# Editing a nanobody against a Vibrio cell wall endopeptidase

Our target is a cell wall endopeptidase from Vibrio.

Target sequence: MDGLAKQRGKLPWPIKGRVLHSYGSTQGGQADWKGMVINANYEQPVKAVYPGKVVFADYLRGYGLVMLIDHGKGDMTLYGYNQVLTKKEGDKVTAGETIALAGDTGGQSRASVYFELRRNSRTENPQRWLTR

Starting nanobody, numbered sequentially along the chain: EVQLVESGGGLVQAGGSLRLSCVASGIPFGQFFFAWYRQPPGNERDWVATILRYYESYADSVKGRFTVSRDNAKNTLYLQMNSLEPEDTATYYCWDEITDIWGQGTLVTVSS

Co-folded model of the target and the binder:
């Protein structure tokens, strides 16, 4: 797996919806958002943005039910707040494949998807990687 | 309070081995991203390895030579470094993603 390096501005969206919170905006208190939050309908399909391997599929404090996909070279995408996870750790996925159903397990008042993009374990602004 | 304390650094001959430890307090390891980074003299911090539950990944420069592992009962993260080269000389840091906390670092010097 060759990672995401060549995919800036080219990744499909994990779900179609309005951006509710942008990377780097204030999350309340003293923290900034380390990902983006995209509006969703309850149980709307959440899609992998790039091929990879599922390396975490469980509850994670602060993220709700999480799908984490390794794309190689230290590059990963994280999909949080899900109601249902439809893949398991070890599964290989393709771009556009449904990996979860959107929900509110992050404690938010409406269904949404939390989306992170990580390079070498550190988050980046995922919207710079997604298509316009 | 979360704290990370690295240890195990020192002076070693090229080709040698060291095992670094990172002891965490104030947070259990079981659900968190942990990583090793290193900072060569006069350079930026570089990513070395990541561990999460059953998953590990490595920078290309250390693949096959370094192994990350953990002991959740001891809240300790390890970095086993084999076949050390002078370019591995750096201060090594562990990092906890949830708290965004770094340890104080442990110096590794590899002599030729």
């Amino acid at each position: 797996m060759d990672g995401l390096a060549k995919q800036r501005g080219k990744l499909p969206w994990p779900i179609k919806g309005r951006v509710l919170h942008s990377y780097g905006s204030t999350q309340g208190g003293q923290a900034d958002w380390k990902g983006m939050v995209i509006n969703a309908n309850y149980e709307q399909p959440v899609k992998a943005v790039y091929p990879g391997k599922v390396v975490f599929a469980d509850y994670l404090r602060g993220y709700g039910l999480v799908m984490l996909i390794d794309h190689g070279k230290g590059d990963m995408t994280l999909y949080g707040y899900n109601q249902v996870l439809t893949k398991k750790e070890g599964d290989k996925v393709t771009a556009g494949e449904t990996i979860a159903l959107a929900g509110d397990t992050g404690g938010q008042s409406r269904a949404s998807v939390y989306f992170e993009l990580r390079r070498n374990s550190r988050t980046e602004n995922p919207q710079r990687w997604l298509t316009r | 309070e979360v704290q990370l304390v690295e240890s195990g650094g020192g002076l070693v001959q090229a080709g040698g081995s060291l095992r670094l430890s990172c002891v965490a307090s104030g947070i259990p390891f079981g659900q968190f991203f942990f990583a090793w980074y290193r900072q060569p003299p006069g350079n930026e911090r570089d990513w070395v390895a990541t561990i999460l539950r059953y998953y590990e990944s490595y920078a290309d420069s250390v693949k096959g030579r370094f192994t990350v592992s953990r002991d959740n009962a001891k809240n300790t993260l390890y970095l086993q470094m084999n076949s050390l080269e002078p370019e591995d000389t750096a201060t090594y840091y562990c990092w906890d993603e949830i708290t965004d906390i770094w340890g104080q670092g442990t110096l590794v010097t590899v002599s030729s």

Every structure and binding outcome here is a computed prediction, and none has been measured.

## A35T and Y54R

The predicted outcome of A35T with Y54R is better engagement of the target. In the binder's CDR1, Ala35 only grazes the target's Ser121, whereas threonine brings a hydroxyl and hydrogen-bonds to it. In CDR2, Tyr54 hardly reaches the target's Glu89, whereas arginine forms a salt bridge.

These new pairings seem to outweigh some losses: the binder's Tyr37 gives up its hydrogen bond to the target's Asn120 backbone, and its Trp95 stops packing on Ser121 and Arg122. We cannot divide the credit, and both edits enter the current lead.

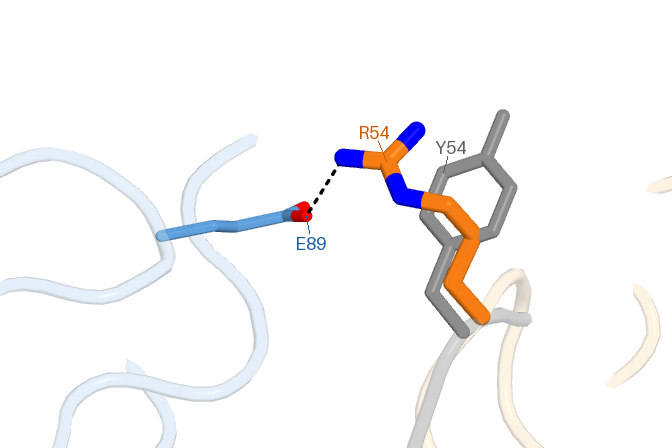
Y54R beside the target's Glu89, with the old side chain in gray, the new one in orange and the target in blue. Each close-up shows one of several predicted models, with close polar atoms joined by dashes; the text follows the consensus of the predictions, so the two can differ.

## E97D

Next to the current lead, the E97D variant is predicted to bind better. This CDR3 residue forms a salt bridge with the target's Arg118 both before and after the edit. Aspartate is one carbon shorter, which may let its neighbors settle: the binder's Thr35 now packs against Ser121, and its Tyr37 recovers the hydrogen bond to Asn120. We carry Asp97 forward.

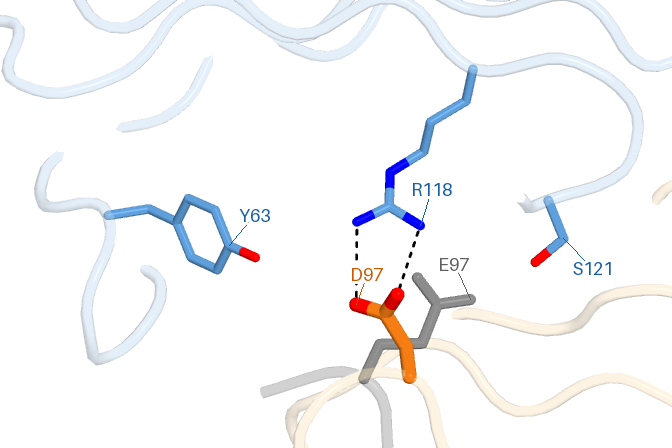
E97D with the target's Tyr63, Arg118 and Ser121.

## F33V and Y55G

The effect of F33V with Y55G on predicted engagement is a large reduction. In the current lead, Phe33 of CDR1 rests against the target's Leu68, Met76 and Arg118. Tyr55 of CDR2 lies on the target's Val55, Asp70 and Met76, and hydrogen-bonds to Asp70.

The variant cannot be placed reliably, so we have no new contacts to read. Removing both rings plausibly strips away too much nonpolar surface, and we keep neither edit.

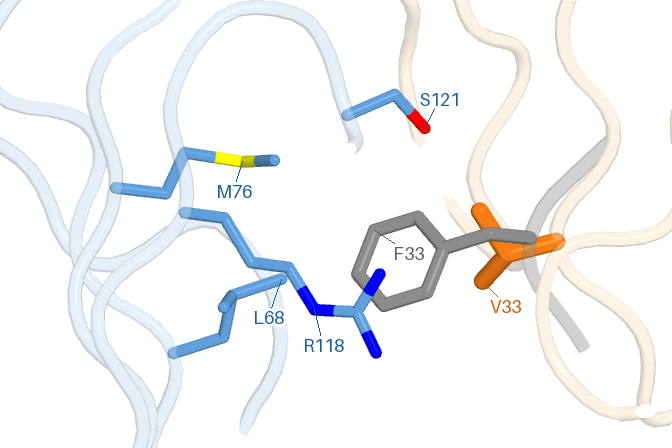
F33V, overlaid on the earlier design's pose, with the target's Leu68, Met76, Arg118 and Ser121.

## F33L and T35H

For F33L with T35H, the predicted outcome is a large loss. Leucine is hydrophobic, yet the binder's Leu33 loses Leu68 and Met76 and only brushes Arg118. Its His35 keeps both the hydrogen bond and the packing at Ser121.

Elsewhere, some contacts form, including a salt bridge from the binder's Arg53 to Glu89, while that from its Asp60 to Lys73 breaks. The missing ring is the likelier cause, though the bulkier histidine may contribute. The current lead stands.

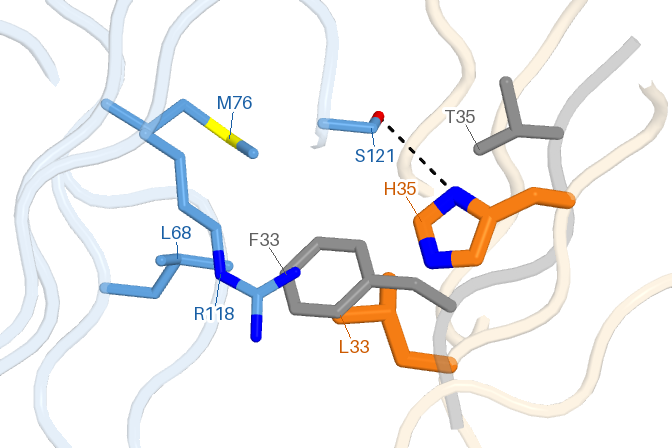
F33L and T35H with the target's Leu68, Met76, Arg118 and Ser121.

## F33D

Compared with the current lead, the F33D variant is predicted to bind far worse. You might imagine aspartate pairing with the target's Arg118, but no dependable binding arrangement emerges. Phe33 also covers the target's Leu68 and Met76, and a small charged group is probably a poor partner for those greasy side chains.

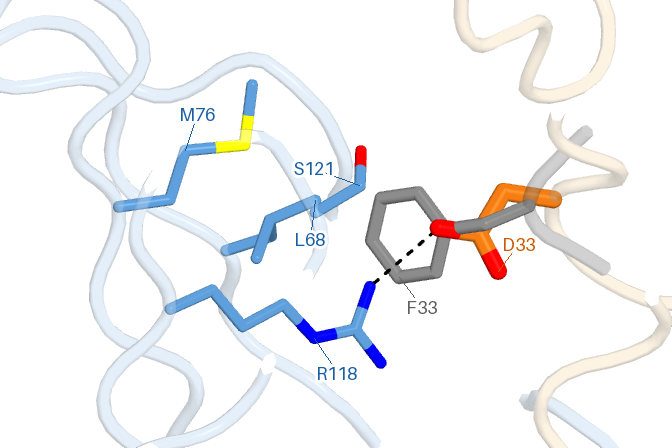
F33D with the target's Leu68, Met76, Arg118 and Ser121.

## F33N

With F33N, predicted engagement is reduced. Asparagine is neutral but still small and polar, and it retains only a glancing contact with the target's Arg118. The binder's Phe32 picks up the target's Phe56 and Leu68, and its Leu52 reaches Val55, but its Tyr55 loses Met76. The neighbors apparently cannot make up for the ring, so Phe33 stays.

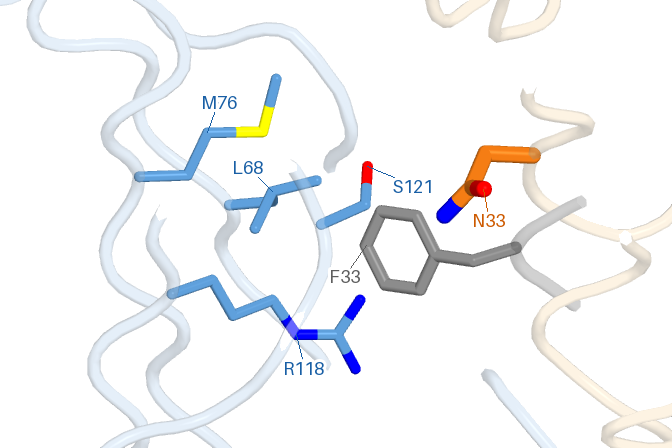
F33N with the target's Leu68, Met76, Arg118 and Ser121.

## Y55F and I98E

The predicted outcome of Y55F with I98E is an improvement. Without its hydroxyl, the binder's residue 55 gives up the target's Asp70 but still rests on Val55 and Met76, so that hydrogen bond looks dispensable. In CDR3, Ile98 scarcely meets the target's Tyr63, whereas Glu98 forms a salt bridge with Arg61. The binder's Phe32 also gains packing on Leu78. Either edit could be responsible, and both join the current lead.

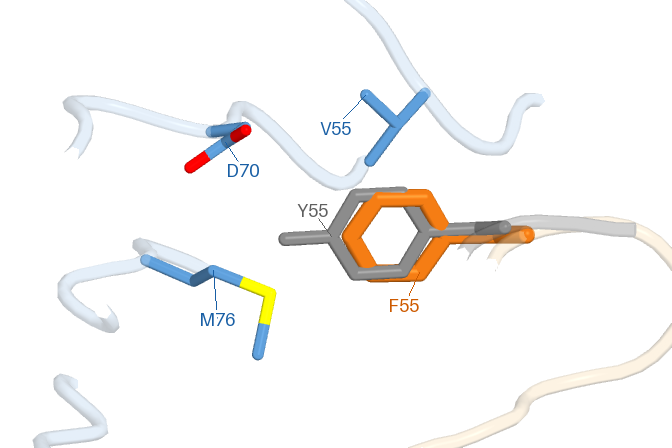
Y55F with the target's Val55, Asp70 and Met76.

## R53H and D100K

Next to the current lead, the variant with R53H and D100K is predicted to bind far worse. Arg53 in CDR2 packs on the target's Phe56, forms a salt bridge with Asp58 and hydrogen-bonds to the Tyr59 backbone. Histidine, shorter and mostly uncharged, keeps only the packing.

In CDR3, Asp100 just skims the target's Arg122, while Lys100 puts a positive charge near the positive Arg118. The binder's Trp95 also loses Arg122. Lost attraction and added repulsion may both matter, and we drop the pair.

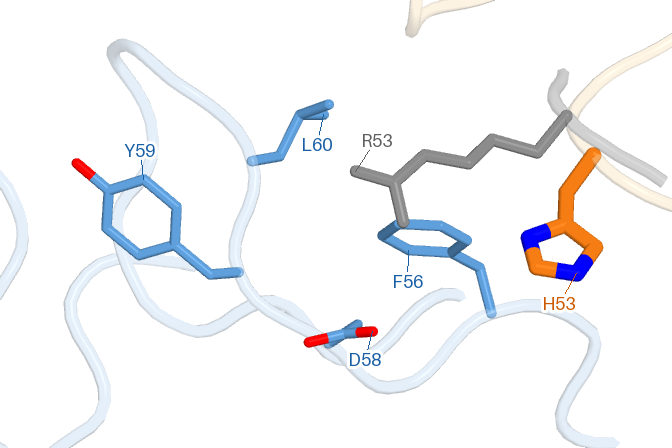
R53H with the target's Phe56, Asp58, Tyr59 and Leu60.

## F33Y and D100N

The modelled effect of F33Y with D100N is a sharp fall in engagement. The binder's Tyr33 keeps Arg118 but loses Leu68 and Met76, perhaps because its hydroxyl fits poorly against that nonpolar patch. Its Asn100 skims Arg122 much as aspartate does, and a new backbone hydrogen bond links its Asp97 to the target's Lys34.

The other variants at position 33 make us suspect the tyrosine, although removing a negative charge could also cost something. Neither edit is kept.

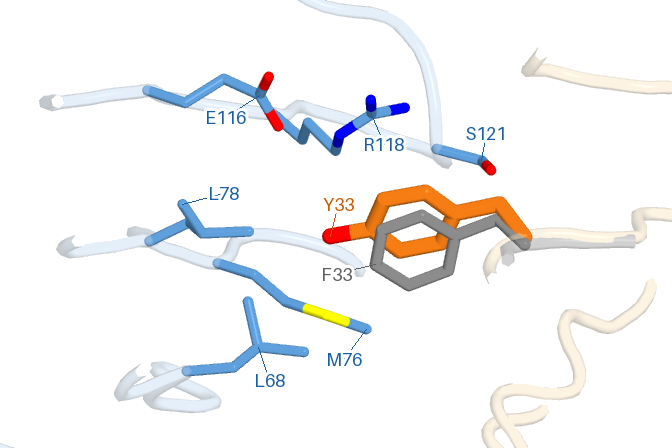
F33Y with the target's Leu68, Met76, Leu78, Glu116, Arg118 and Ser121.

## R53A

For R53A alone, the predicted outcome is a loss. Alanine still touches the target's Phe56, but the salt bridge to Asp58 and the hydrogen bond to Tyr59 disappear. New contacts from the binder's Gln31, Thr50 and Asp97 do not compensate. As with histidine, packing survives and the polar links go, which suggests that arginine's charged tip is what matters. Arg53 stays.

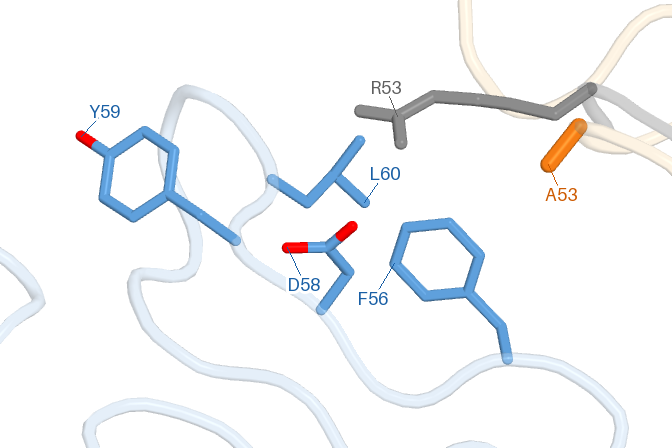
R53A with the target's Phe56, Asp58, Tyr59 and Leu60.

## L52W and F55W

Against the current lead, the variant with L52W and F55W is predicted to bind far worse. Both CDR2 tryptophans touch more of the target. Trp52 adds Leu60 and Leu68 to leucine's contact with Phe56, and Trp55 adds Asp70 to Val55 and Met76. The binder's Gln31 also reaches the target's Leu60.

But the binder's Arg53 loses its salt bridge to Asp58. The extra bulk may push the loop out of position, and we leave both edits behind.

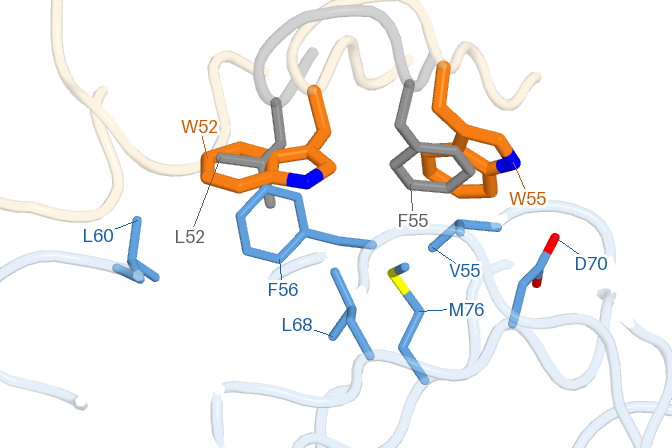
F55W and L52W with the target's Val55, Phe56, Leu60, Leu68, Asp70 and Met76.

## P28V and T35N

With P28V and T35N, predicted engagement is about the same. Position 28 in CDR1 makes no lasting contact with the target as either proline or valine. The binder's Asn35 loses threonine's packing on Ser121 but preserves the hydrogen bond, which may be enough here. The current lead is unchanged.

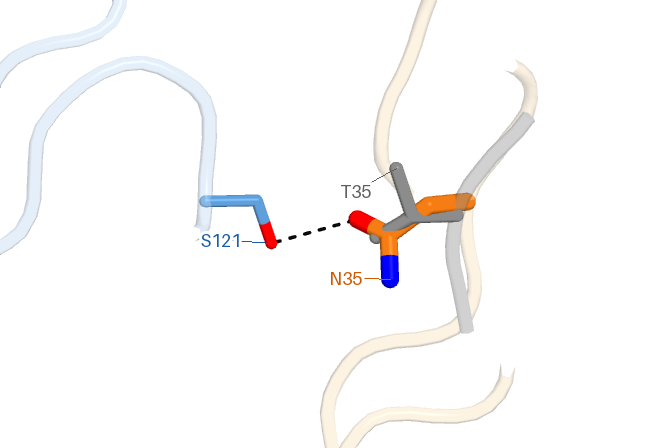
T35N with the target's Ser121.

## F32W and T35N

The predicted outcome of F32W with T35N is a loss. Phe32 in CDR1 sits against the target's Leu60, Tyr63, Leu78 and Arg118, and the larger tryptophan keeps all but Arg118. The binder's Asn35 again holds only the hydrogen bond to Ser121. Since T35N appears tolerated in the previous variant, suspicion falls on tryptophan, though it is not tested alone. We keep neither edit.

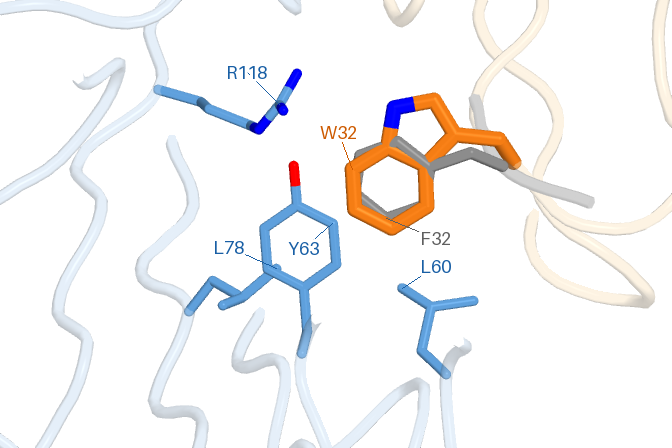
F32W with the target's Leu60, Tyr63, Leu78 and Arg118.

## Q31E and F34M

Next to the current lead, the variant with Q31E and F34M is predicted to bind better. Gln31 in CDR1 only brushes the target's Leu60 and Arg61, whereas glutamate, similar in size but charged, forms a salt bridge with Arg61. The binder's residue 34 has no stable target contact before or after, so contacts cannot tell us its role.

Nearby, the binder's Phe55 gains Leu68 and its Phe32 loses Leu78. The salt bridge is an appealing explanation, but the edits arrive together, and both go forward.

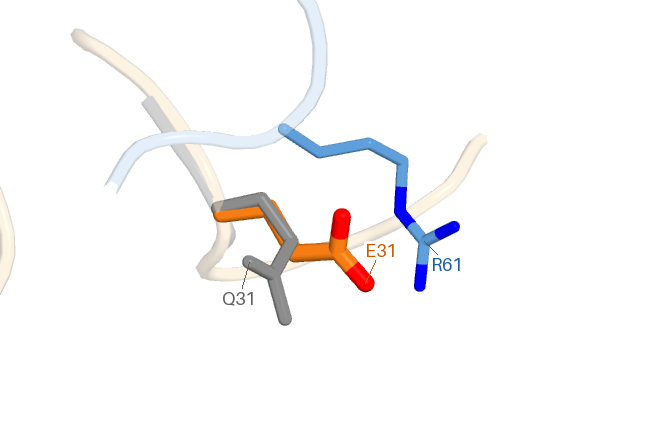
Q31E with the target's Arg61.

## G30N and L52V

The effect of G30N with L52V on predicted engagement is a reduction. The binder's position 30, in CDR1, stays clear of the target either way. In CDR2, the shorter Val52 trades the target's Phe56 for Leu68.

The binder's Arg53 gains contacts with Asp58 and Glu89 but loses its hydrogen bond to Tyr59. Its Phe55 swaps Leu68 for Asp70, and its Phe32 loses Tyr63. This reshuffling may give a poorer fit, and we discard both edits.

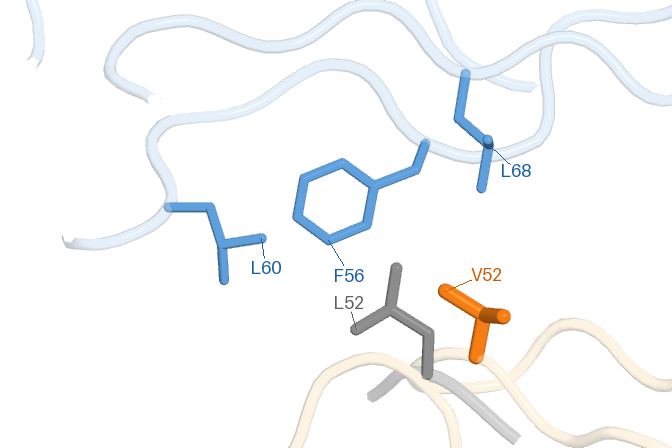
L52V with the target's Phe56, Leu60 and Leu68.

## What this target wants from a binder

The best design overall carries Q31E, F34M, A35T, Y54R, Y55F, E97D and I98E. It is predicted to bind far better than the starting nanobody, with a confidently modelled interface.

Final sequence: EVQLVESGGGLVQAGGSLRLSCVASGIPFGEFFMTWYRQPPGNERDWVATILRRFESYADSVKGRFTVSRDNAKNTLYLQMNSLEPEDTATYYCWDDETDIWGQGTLVTVSS

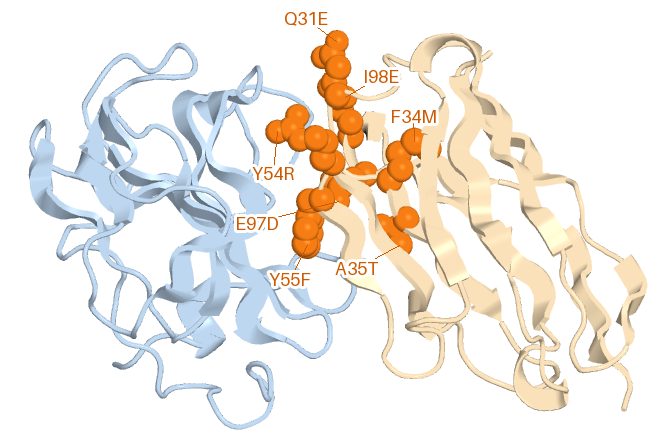
The final complex, with the target in pale blue, the binder in pale orange and side chains that differ from the start as orange spheres.

The predictions favor well-fitted nonpolar side chains against the target's strands. Above all, they favor the binder's Phe33 on Leu68, Met76 and Arg118. Around it, Phe32 covers the target's Leu60 and Tyr63, Leu52 meets Phe56, and Phe55 lies on Val55, Leu68 and Met76.

They also favor matched charges: the binder's Arg53 and Arg54 for the target's Asp58 and Glu89, and its Glu31, Asp60 and Asp97 for Arg61, Lys73 and Arg118, respectively. The binder's Glu98 is retained, but its salt bridge is not among the final contacts. Along the target's loop from Asn120 to Arg122, the models prefer a modest hydrogen-bonding residue at binder position 35, supported by Tyr37, Trp47, Thr50 and Trp95.

What the predictions discourage most clearly is replacing the binder's Phe33 or Arg53. Less certainly, because these edits come in pairs, they argue against tryptophan at binder positions 32, 52 and 55, valine at 52, glycine at 55, and a positive charge near the target's Arg118.